The target was dihydrofolate reductase from an uncultured bacterium.

Target sequence: MISFIVAITKNHVMARDGGLPWHLKTDKEYYRAKANGHIVVMGSTTFEQVGTSITNREIIVLTRDSSYHPDGVTVAHSIQEALPKTDEEVMVLGGGQVFAAALPYADRMYITEIDAELQGDVFFPQFNRDEWREVSREHHRKDADNEYDFDFVVYDRTK

Starting minibinder sequence: SEIEELFELAARYLPPEYVRRLRRAYHFARQYFADDEEEFERYLRFLLRHYRRIIRRRIAELQ

Backbone model:
């Protein structure tokens, strides 16, 4: 089972200038909770940013850089290599190019939908809404630790 | 500081795109781990070790 986890704004922004254009402590905790204990797939940029924050069984780093050999990870050079054949849930953590490459194989998406339109330079790939069904939605209000309202949403692929 | 020394060392031996990537990773993590100093310290130790290894490998290739 191939699952995505990602937070996006109303205009599908994932990042700006190498950072997050929001502060959402509750989303950070959710992201970590969903990834912990799973096989995870991510690009090298994402690995260098957040790889230490996740307690994982296996980290698979997808990169075109043949000289990239960090300790303690499996390196893959194509999406086919990066997505193991397993009955377990495999979590895809990004970034945008990794999501785009993995999207044809995804079965589930955990999307944090942030109730804001923000400027950004990394976007979640467009996907065909007819192929996906919303199976749950949990609303969270902004507070001292969370800058915006947001929903934790789960989508399952229908086809 | 150790991170400033790492930036200088990276600029000496690595292509400019690696230096930009290193700086972006550090900037992201300062924001991302802002609420937990212990977690940020563990991240910083990872980043230093990770890039020092890359730099040492590059130096060996140039010799």
């Amino acid at each position: 089972m191939i699952s995505f986890i990602v937070a996006i704004t109303k205009n599908h922004v994932m990042a700006r200038d190498g950072g997050l254009p929001w502060h959402l402590k509750t989303d950070k905790e959710y992201y970590r909770a969903k990834a912990n204990g799973h096989i995870v797939v991510m690009g090298s940029t994402t690995f260098e940013q957040v790889g230490t924050s996740i307690t994982n069984r296996e980290i698979i780093v997808l990169t075109r850089d043949s000289s990239y050999h960090p300790d303690g990870v499996t390196v893959a050079h194509s999406i086919q290599e990066a997505l193991p054949k397993t009955d377990e849930e495999v979590m895809v953590l990004g970034g945008g190019q990794v999501f785009a490459a993995a999207l044809p194989y995804a079965d589930r998406m955990y999307i944090t939908e942030i109730d804001a339109e923000l400027q950004g330079d990394v976007f979640f790939p467009q996907f065909n809404r007819d192929e996906w069904r919303e199976v749950s939605r949990e609303h969270h209000r902004k507070d001292a630790d969370n800058e915006y309202d947001f929903d934790f949403v789960v989508y399952d692929r229908t086809k | 500081s150790e991170i400033e020394e790492l930036f200088e060392l990276a600029a000496r031996y690595l292509p400019p795109e690696y230096v930009r990537r290193l700086r972006r990773a550090y900037h992201f993590a300062r924001q991302y781990f802002a609420d937990d100093e212990e977690e940020f310290e563990r991240y910083l130790r990872f980043l230093l070790r990770h890039y020092r290894r890359i730099i040492r490998r590059r130096i060996a290739e140039l010799q």

All structures and changes in binding described here were predicted by computation, and none was measured.

With phenylalanine in place of the binder's Tyr51, the first design was predicted to bind much more weakly than the starting one. In the third helix, Tyr51 had rested against the target's Glu48 and hydrogen-bonded to it. Phenylalanine kept the ring contact but could not form the bond, and the neighbouring His50 also stopped packing against that glutamate. Since only a hydroxyl had been removed, its bond to the carboxylate appeared to be an important anchor.

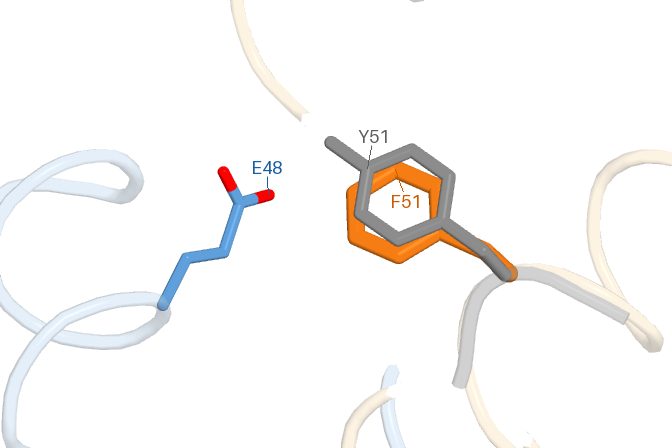
Phenylalanine in place of Tyr51 beside the target's Glu48, with the old side chain in gray, the new one in orange and target residues in blue. Throughout, dashed lines are the polar contacts of just the one model drawn; the text counts only contacts that most of the models share.

Leucine in place of both Phe33 and Tyr51, with asparagine in place of Arg53, gave a far poorer predicted binder. Leu33, in the second helix, gave up the contact with the target's Ser53 and only grazed its Lys28. Asn53 reduced a salt bridge with the target's Asp71 to a hydrogen bond. Leu51 lost hold of the target's Glu48, and the binder's His50 lost its hydrogen bond to the same residue. Disruption around that glutamate could account for much of the decline, although the substitutions were not separated.

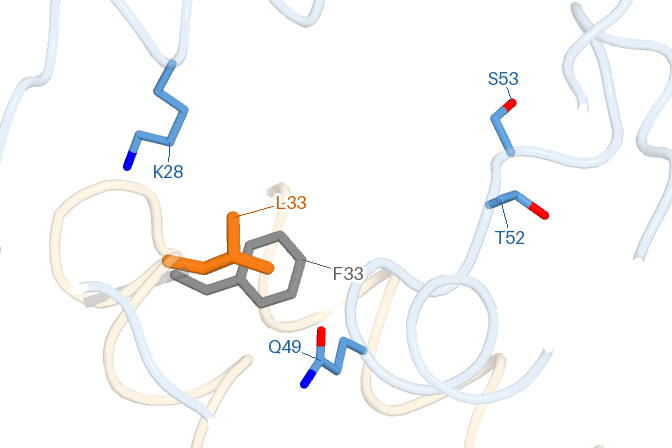
Leucine in place of Phe33, with the target's Lys28, Gln49, Thr52 and Ser53.

Glutamate in place of the binder's Tyr32 made the modelled interface deteriorate sharply. The tyrosine, in the second helix, had lain against Leu20, Lys28 and Val50 of the target. The variant could not be placed reliably, so its contacts were unknown. A carboxylate probably suited this partly nonpolar surface poorly, despite the lysine nearby.

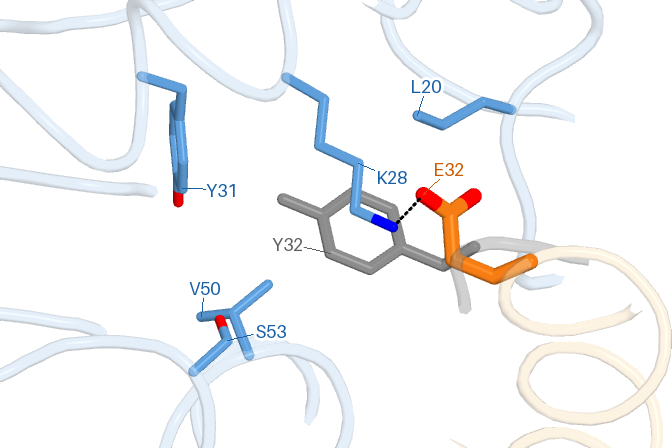
Glutamate in place of Tyr32, with the target's Leu20, Lys28, Tyr31, Val50 and Ser53.

The next design had serine in place of Gln31, glutamine in place of Phe33 and leucine in place of Phe40, and was predicted to bind far more weakly. It too lacked a dependable binding position. Gln31 had hydrogen-bonded to the backbone of the target's Leu20, and Phe33 had covered the target's Ser53, while Phe40 had made no lasting contact. Lost surface contact and altered packing within the binder were both possible causes.

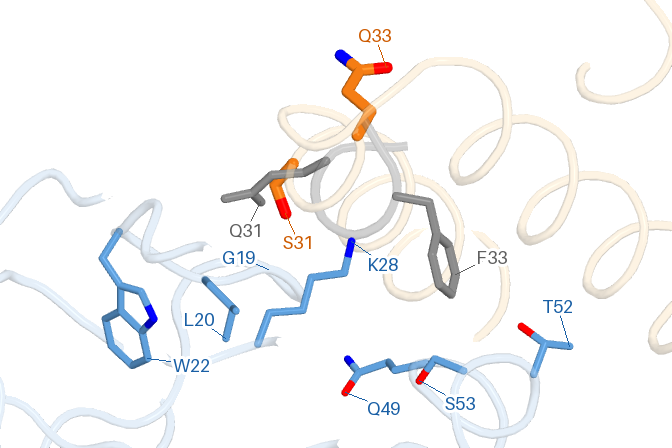
Glutamine in place of Phe33 and serine in place of Gln31, with target residues including Leu20, Lys28, Gln49 and Ser53.

A poorer predicted binder resulted from alanine in place of Glu39 and glutamate in place of both Arg42 and Arg53, all in the third helix. The salt bridges from Glu39 to the target's Arg32 and from Arg53 to the target's Asp71 disappeared, and Glu42 only brushed the target's Thr52. The binder's Asp35 gained a salt bridge to the target's Lys28, which apparently did not compensate. Glu53 may also have been repelled by the target's aspartate.

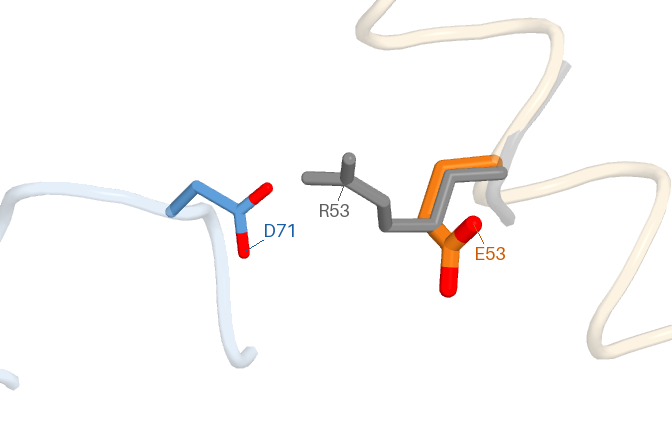
Glutamate in place of Arg53, with the target's Asp71.

With isoleucine in place of Gln31, tryptophan in place of His50 and aspartate in place of Arg53, the modelled interface deteriorated greatly, and no trustworthy arrangement emerged. His50 had fitted against the target's Glu48, Tyr68 and Pro70, hydrogen-bonding to the glutamate and the tyrosine. Tryptophan may have been too bulky for that site. However, Ile31 also lacked the amide that had bonded to the target's backbone, and Asp53 brought a negative charge to the position facing the target's Asp71.

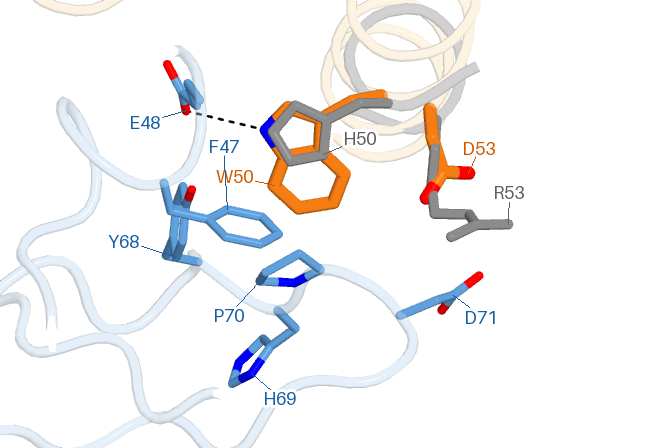
Tryptophan in place of His50 and aspartate in place of Arg53, with target residues including Glu48, Tyr68, Pro70 and Asp71.

Given tyrosine in place of Phe33, the binder was predicted to bind more tightly. The ring stayed against the target's Ser53, and the side chain gained a hydrogen bond to the backbone of the target's Gln49. The added hydroxyl seemed to have found a polar partner without sacrificing the aromatic contact. This design became the running best.

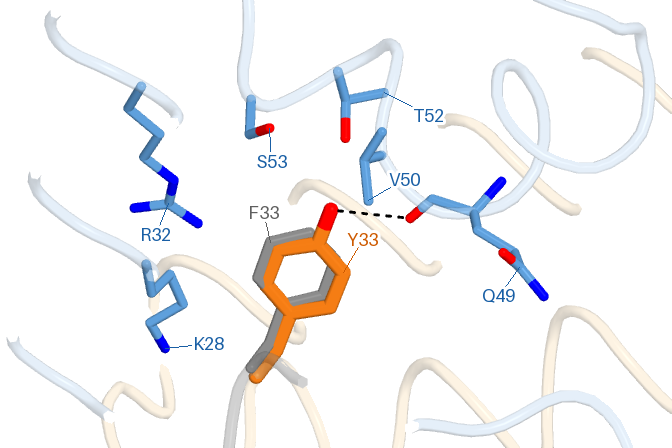
Tyrosine in place of Phe33, with target residues including Gln49, Val50 and Ser53.

Leucine in place of both Tyr32 and Glu39, with glutamate in place of Ala34, improved the modelled interface relative to the running best. Leu32 kept the contact with the target's Val50 but left its Leu20 and Lys28 for its Tyr31 and Arg32, bonding to that arginine through the main chain. Leu39 traded the salt bridge with the same arginine for packing and a main-chain hydrogen bond at the target's Ser53. Glu34, in the loop, made only glancing contact with the target's His23 and Lys25.

The binder also settled differently: its Arg24 reached the target's Asp17, and its Tyr33 now bonded to the backbone of the target's Val50 and Ile54, while its Tyr18 lost a bond to the target's Asp65. The leucines plausibly allowed a closer nonpolar fit, but no single substitution could be credited. All three were carried forward with Tyr33 as the new running best.

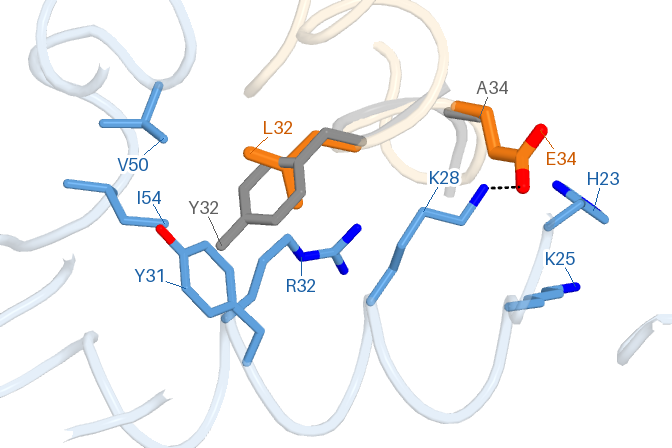
Leucine in place of Tyr32 and glutamate in place of Ala34, with the old binder laid onto the new pose and target residues including His23, Lys25, Tyr31, Arg32 and Val50.

Serine in place of Gln31, tyrosine in place of Leu32 and glutamine in place of Tyr33 produced a much poorer predicted binder. The restored Tyr32 leaned on the target's Lys28 and did not take over the leucine's contacts, and Ser31 bonded to that lysine through its main chain. Gln33 retained none of the tyrosine's packing or hydrogen bonds. Losing the close fit of positions 32 and 33 around the target's Val50 was a likely cause.

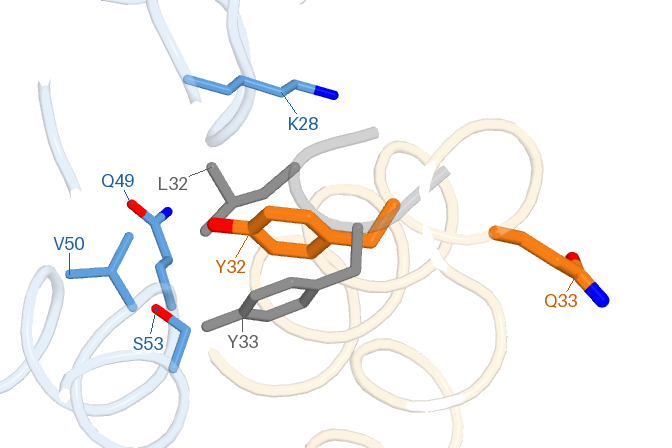
Tyrosine in place of Leu32 and glutamine in place of Tyr33, with the old binder laid onto the new pose and the target's Lys28, Gln49, Val50 and Ser53.

The binder was predicted to bind much more weakly with valine in place of Ala25, isoleucine in place of Leu39 and proline in place of Arg42. Val25 touched the target's Glu48 and Gln49 just as alanine had, while Ile39 met the target's Arg32 instead of its Ser53. The binder's Arg24 came away from the target's Asp17. Proline, lacking a backbone amide hydrogen, may have distorted the third helix, and the two beta-branched residues were also less suited to helices than those they replaced.

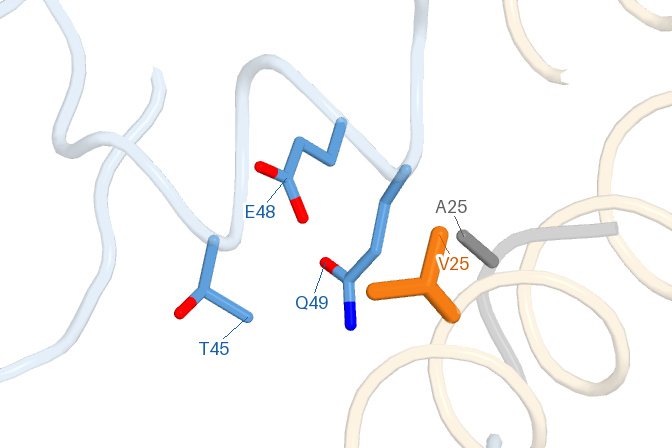
Valine in place of Ala25, with the target's Thr45, Glu48 and Gln49.

Histidine in place of Phe28, tryptophan in place of Phe46 and phenylalanine in place of Arg53 led to a marked deterioration of the modelled interface. His28 stayed beside the target's Gln49 but exchanged its Leu20 for its Gly19, giving up a hydrophobic pairing. Trp46 kept the contacts with the target's Phe47, Glu48 and Gly51 and extended to its Thr52. Phe53 lost the bonds to the target's His69 and Asp71. The wider reach of tryptophan did not rescue the combination, and its own effect remained unknown.

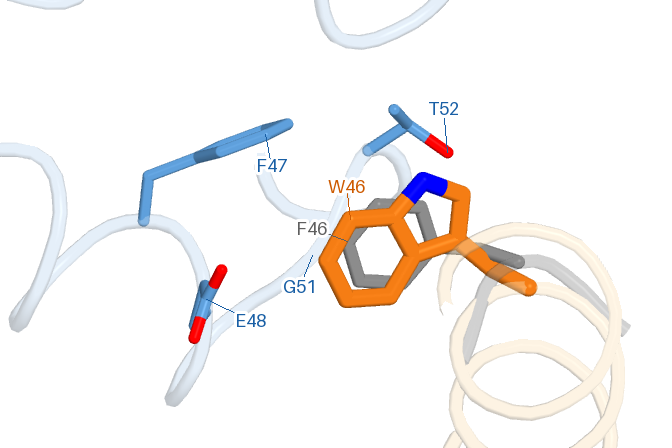
Tryptophan in place of Phe46, with the target's Phe47, Glu48, Gly51 and Thr52.

Aspartate in place of Leu32 made a far poorer predicted binder. Asp32 formed a salt bridge with the target's Arg32 and touched its Lys28, but the leucine's packing against the target's Tyr31 and Val50 was gone. The adjacent Tyr33 of the binder also stopped lying against the target's Val50 and Ser53. Together with the earlier glutamate, this suggested that nonpolar contact mattered more here than a complementary charge.

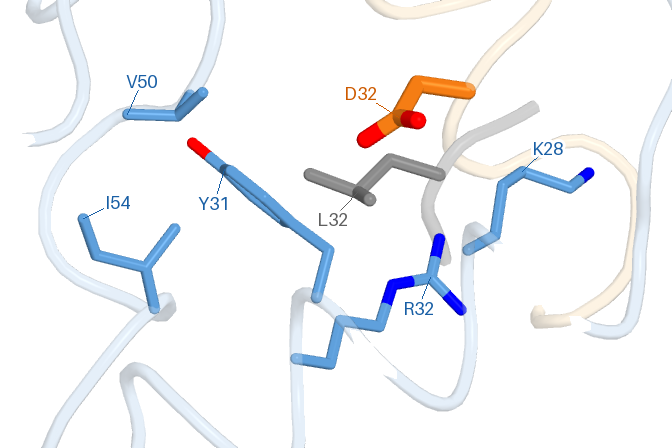
Aspartate in place of Leu32, with the target's Lys28, Tyr31, Arg32, Val50 and Ile54.

A design with glutamine in place of Arg24, methionine in place of Leu32 and leucine in place of Arg42 was predicted to bind more weakly. Gln24 remained against the target's Asp17 and Gly18 but lost the hydrogen bond to the aspartate's backbone. Met32 still met the target's Tyr31 but not its Val50, and the binder's Tyr33 lost its bond to the target's Ile54. Leu42, like the arginine, was marginal to the interface. Flexible methionine may have filled the site less well than leucine, though the change at position 24 could equally have contributed.

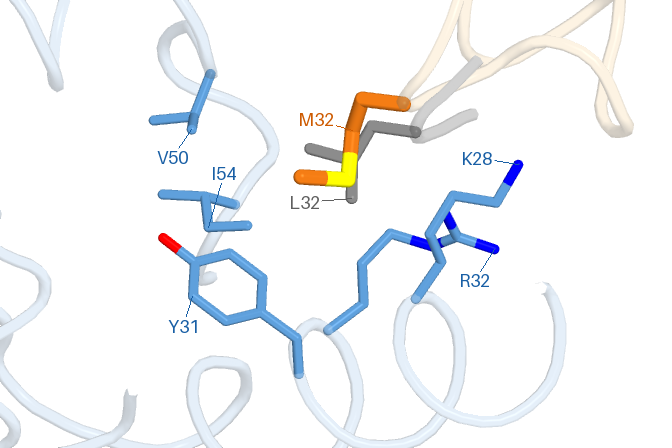
Methionine in place of Leu32, with the target's Lys28, Tyr31, Arg32, Val50 and Ile54.

Glutamine in place of Arg53 left predicted binding essentially unchanged, and the running best was retained. The arginine had formed a salt bridge with the target's Asp71 and a hydrogen bond to the backbone of its His69, whereas glutamine only skimmed the aspartate. These bonds therefore seemed to add little, perhaps because water competed for them. This also cautioned against blaming earlier declines on their loss.

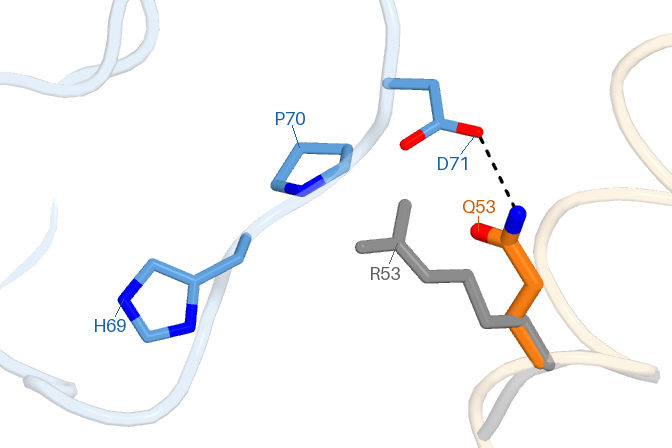
Glutamine in place of Arg53, with the target's His69, Pro70 and Asp71.

With serine in place of Asp36, the modelled interface neither improved nor deteriorated appreciably. The aspartate, in the binder's loop, had no persistent contact with the target, and serine came only lightly against the target's Arg32. Either small polar residue appeared acceptable, and the substitution was not kept.

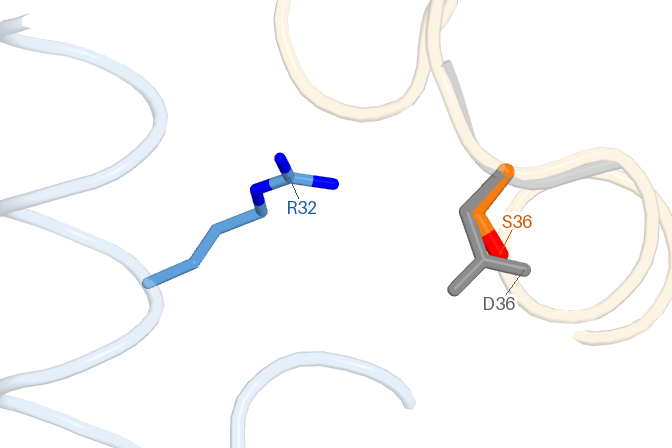
Serine in place of Asp36, with the target's Arg32.

Combining glutamine in place of Arg21, leucine in place of Gln31 and glycine in place of Asp35 gave a much poorer predicted binder, whose position on the target was uncertain. Arg21 had formed a salt bridge with the target's Glu48 and a hydrogen bond with its Ser44. Asp35 had paired with the target's Arg32, albeit close to the like charge of its Glu29, and Gln31 had scarcely reached the target. Removing these charge pairs, and possibly loosening the loop with glycine, could explain the result.

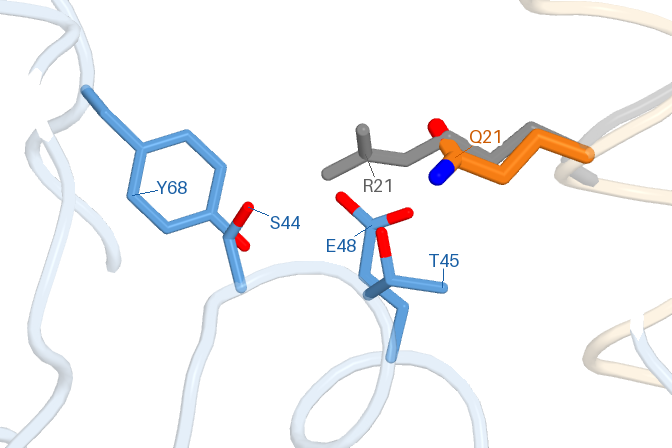
Glutamine in place of Arg21, with the variant laid onto the earlier design's pose and the target's Ser44, Thr45, Glu48 and Tyr68.

The modelled interface deteriorated severely with lysine in place of Glu34, methionine in place of Arg42 and phenylalanine in place of Tyr51. The complex could not be modelled with confidence. Glu34 and Arg42 had been peripheral, although a lysine near the target's Lys25 might have been unfavourable. Loss of the Tyr51 hydroxyl that bonded to the target's Glu48 was the likeliest cause, given its effect alone in the starting binder.

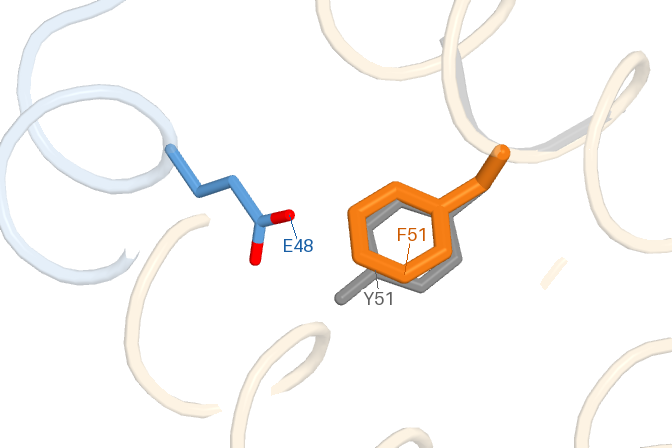
Phenylalanine in place of Tyr51, with the variant laid onto the earlier design's pose and the target's Glu48.

Valine in place of the binder's Ile54 was predicted to bind about as tightly as the running best, and was not adopted. Neither side chain engaged the target from this position in the third helix. The binder's Arg21 gained a hydrogen bond to the target's Thr45 and its Arg53 lost the one to the target's His69, with no evident net effect.

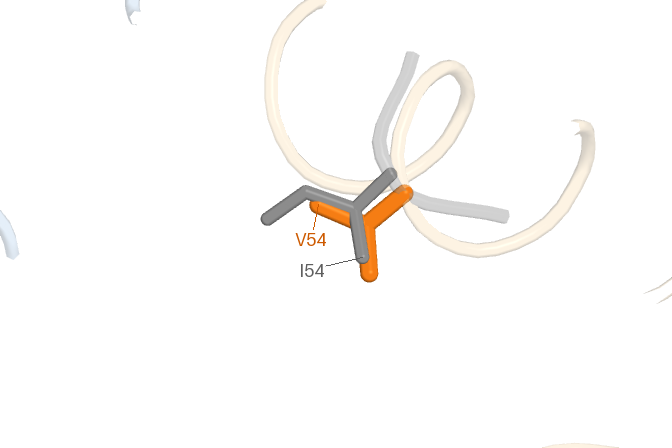
Valine in place of Ile54, with no target residue close enough to be drawn.

Lysine in place of Arg53 gave neither a better nor a poorer predicted binder. It preserved both the salt bridge to the target's Asp71 and the bond to the backbone of its His69. As with glutamine, the result suggested a tolerant position, and arginine was left in place.

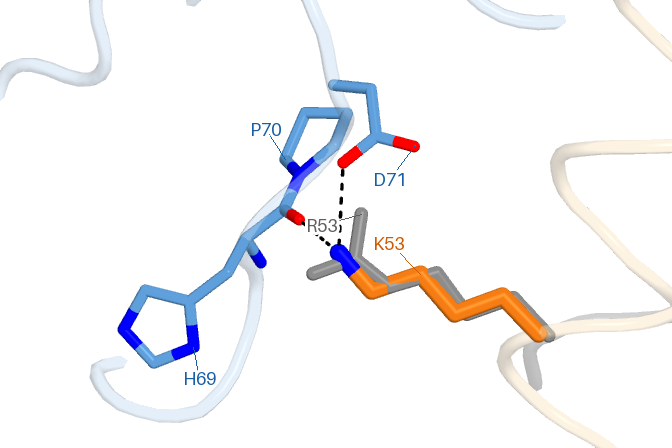
Lysine in place of Arg53, with the target's His69, Pro70 and Asp71.

The best design overall carried leucine in place of Tyr32, tyrosine in place of Phe33, glutamate in place of Ala34 and leucine in place of Glu39. It was predicted to bind much more tightly than the starting binder, and its interface was modelled with confidence.

Final minibinder sequence: SEIEELFELAARYLPPEYVRRLRRAYHFARQLYEDDEELFERYLRFLLRHYRRIIRRRIAELQ

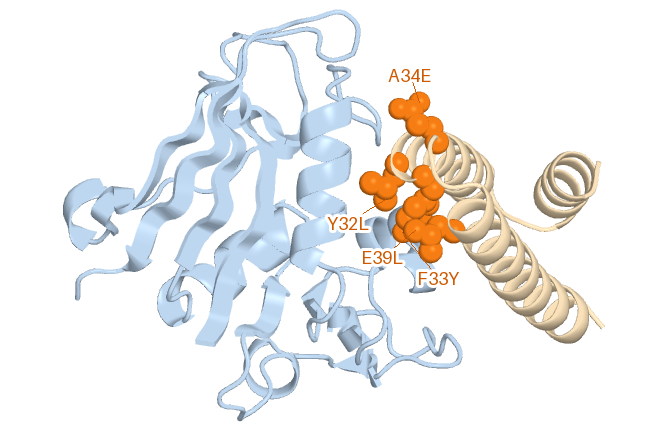
The whole final complex, with the target in pale blue, the binder in pale orange and the side chains that differ from the start as orange spheres.

The predictions favoured a binder that surrounded the target's Glu48 with polar partners: Arg21, His50 and, most clearly, Tyr51 with its hydroxyl. Around the target's Tyr31, Arg32, Val50 and Ser53, they favoured a nonpolar side chain at binder position 32, leucine in the best design, beside a tyrosine at 33 able both to pack and to bond to the target's backbone. The binder's Arg24, Ala25, Phe28, Asp35, Leu39, Tyr43, Phe46 and Arg57 completed the interface, although none was tested alone. Binder positions 36, 53 and 54 tolerated the single substitutions tried, and position 53 did not require a salt bridge. The clearest things to avoid were an acidic residue at binder position 32, even one that paired with the target's Arg32, and removal of the hydroxyl at 51. On the weaker evidence of combined substitutions, the predictions also disfavoured losing the ring at 33, enlarging His50, removing the charges at 21 and 35, and placing proline within the third helix.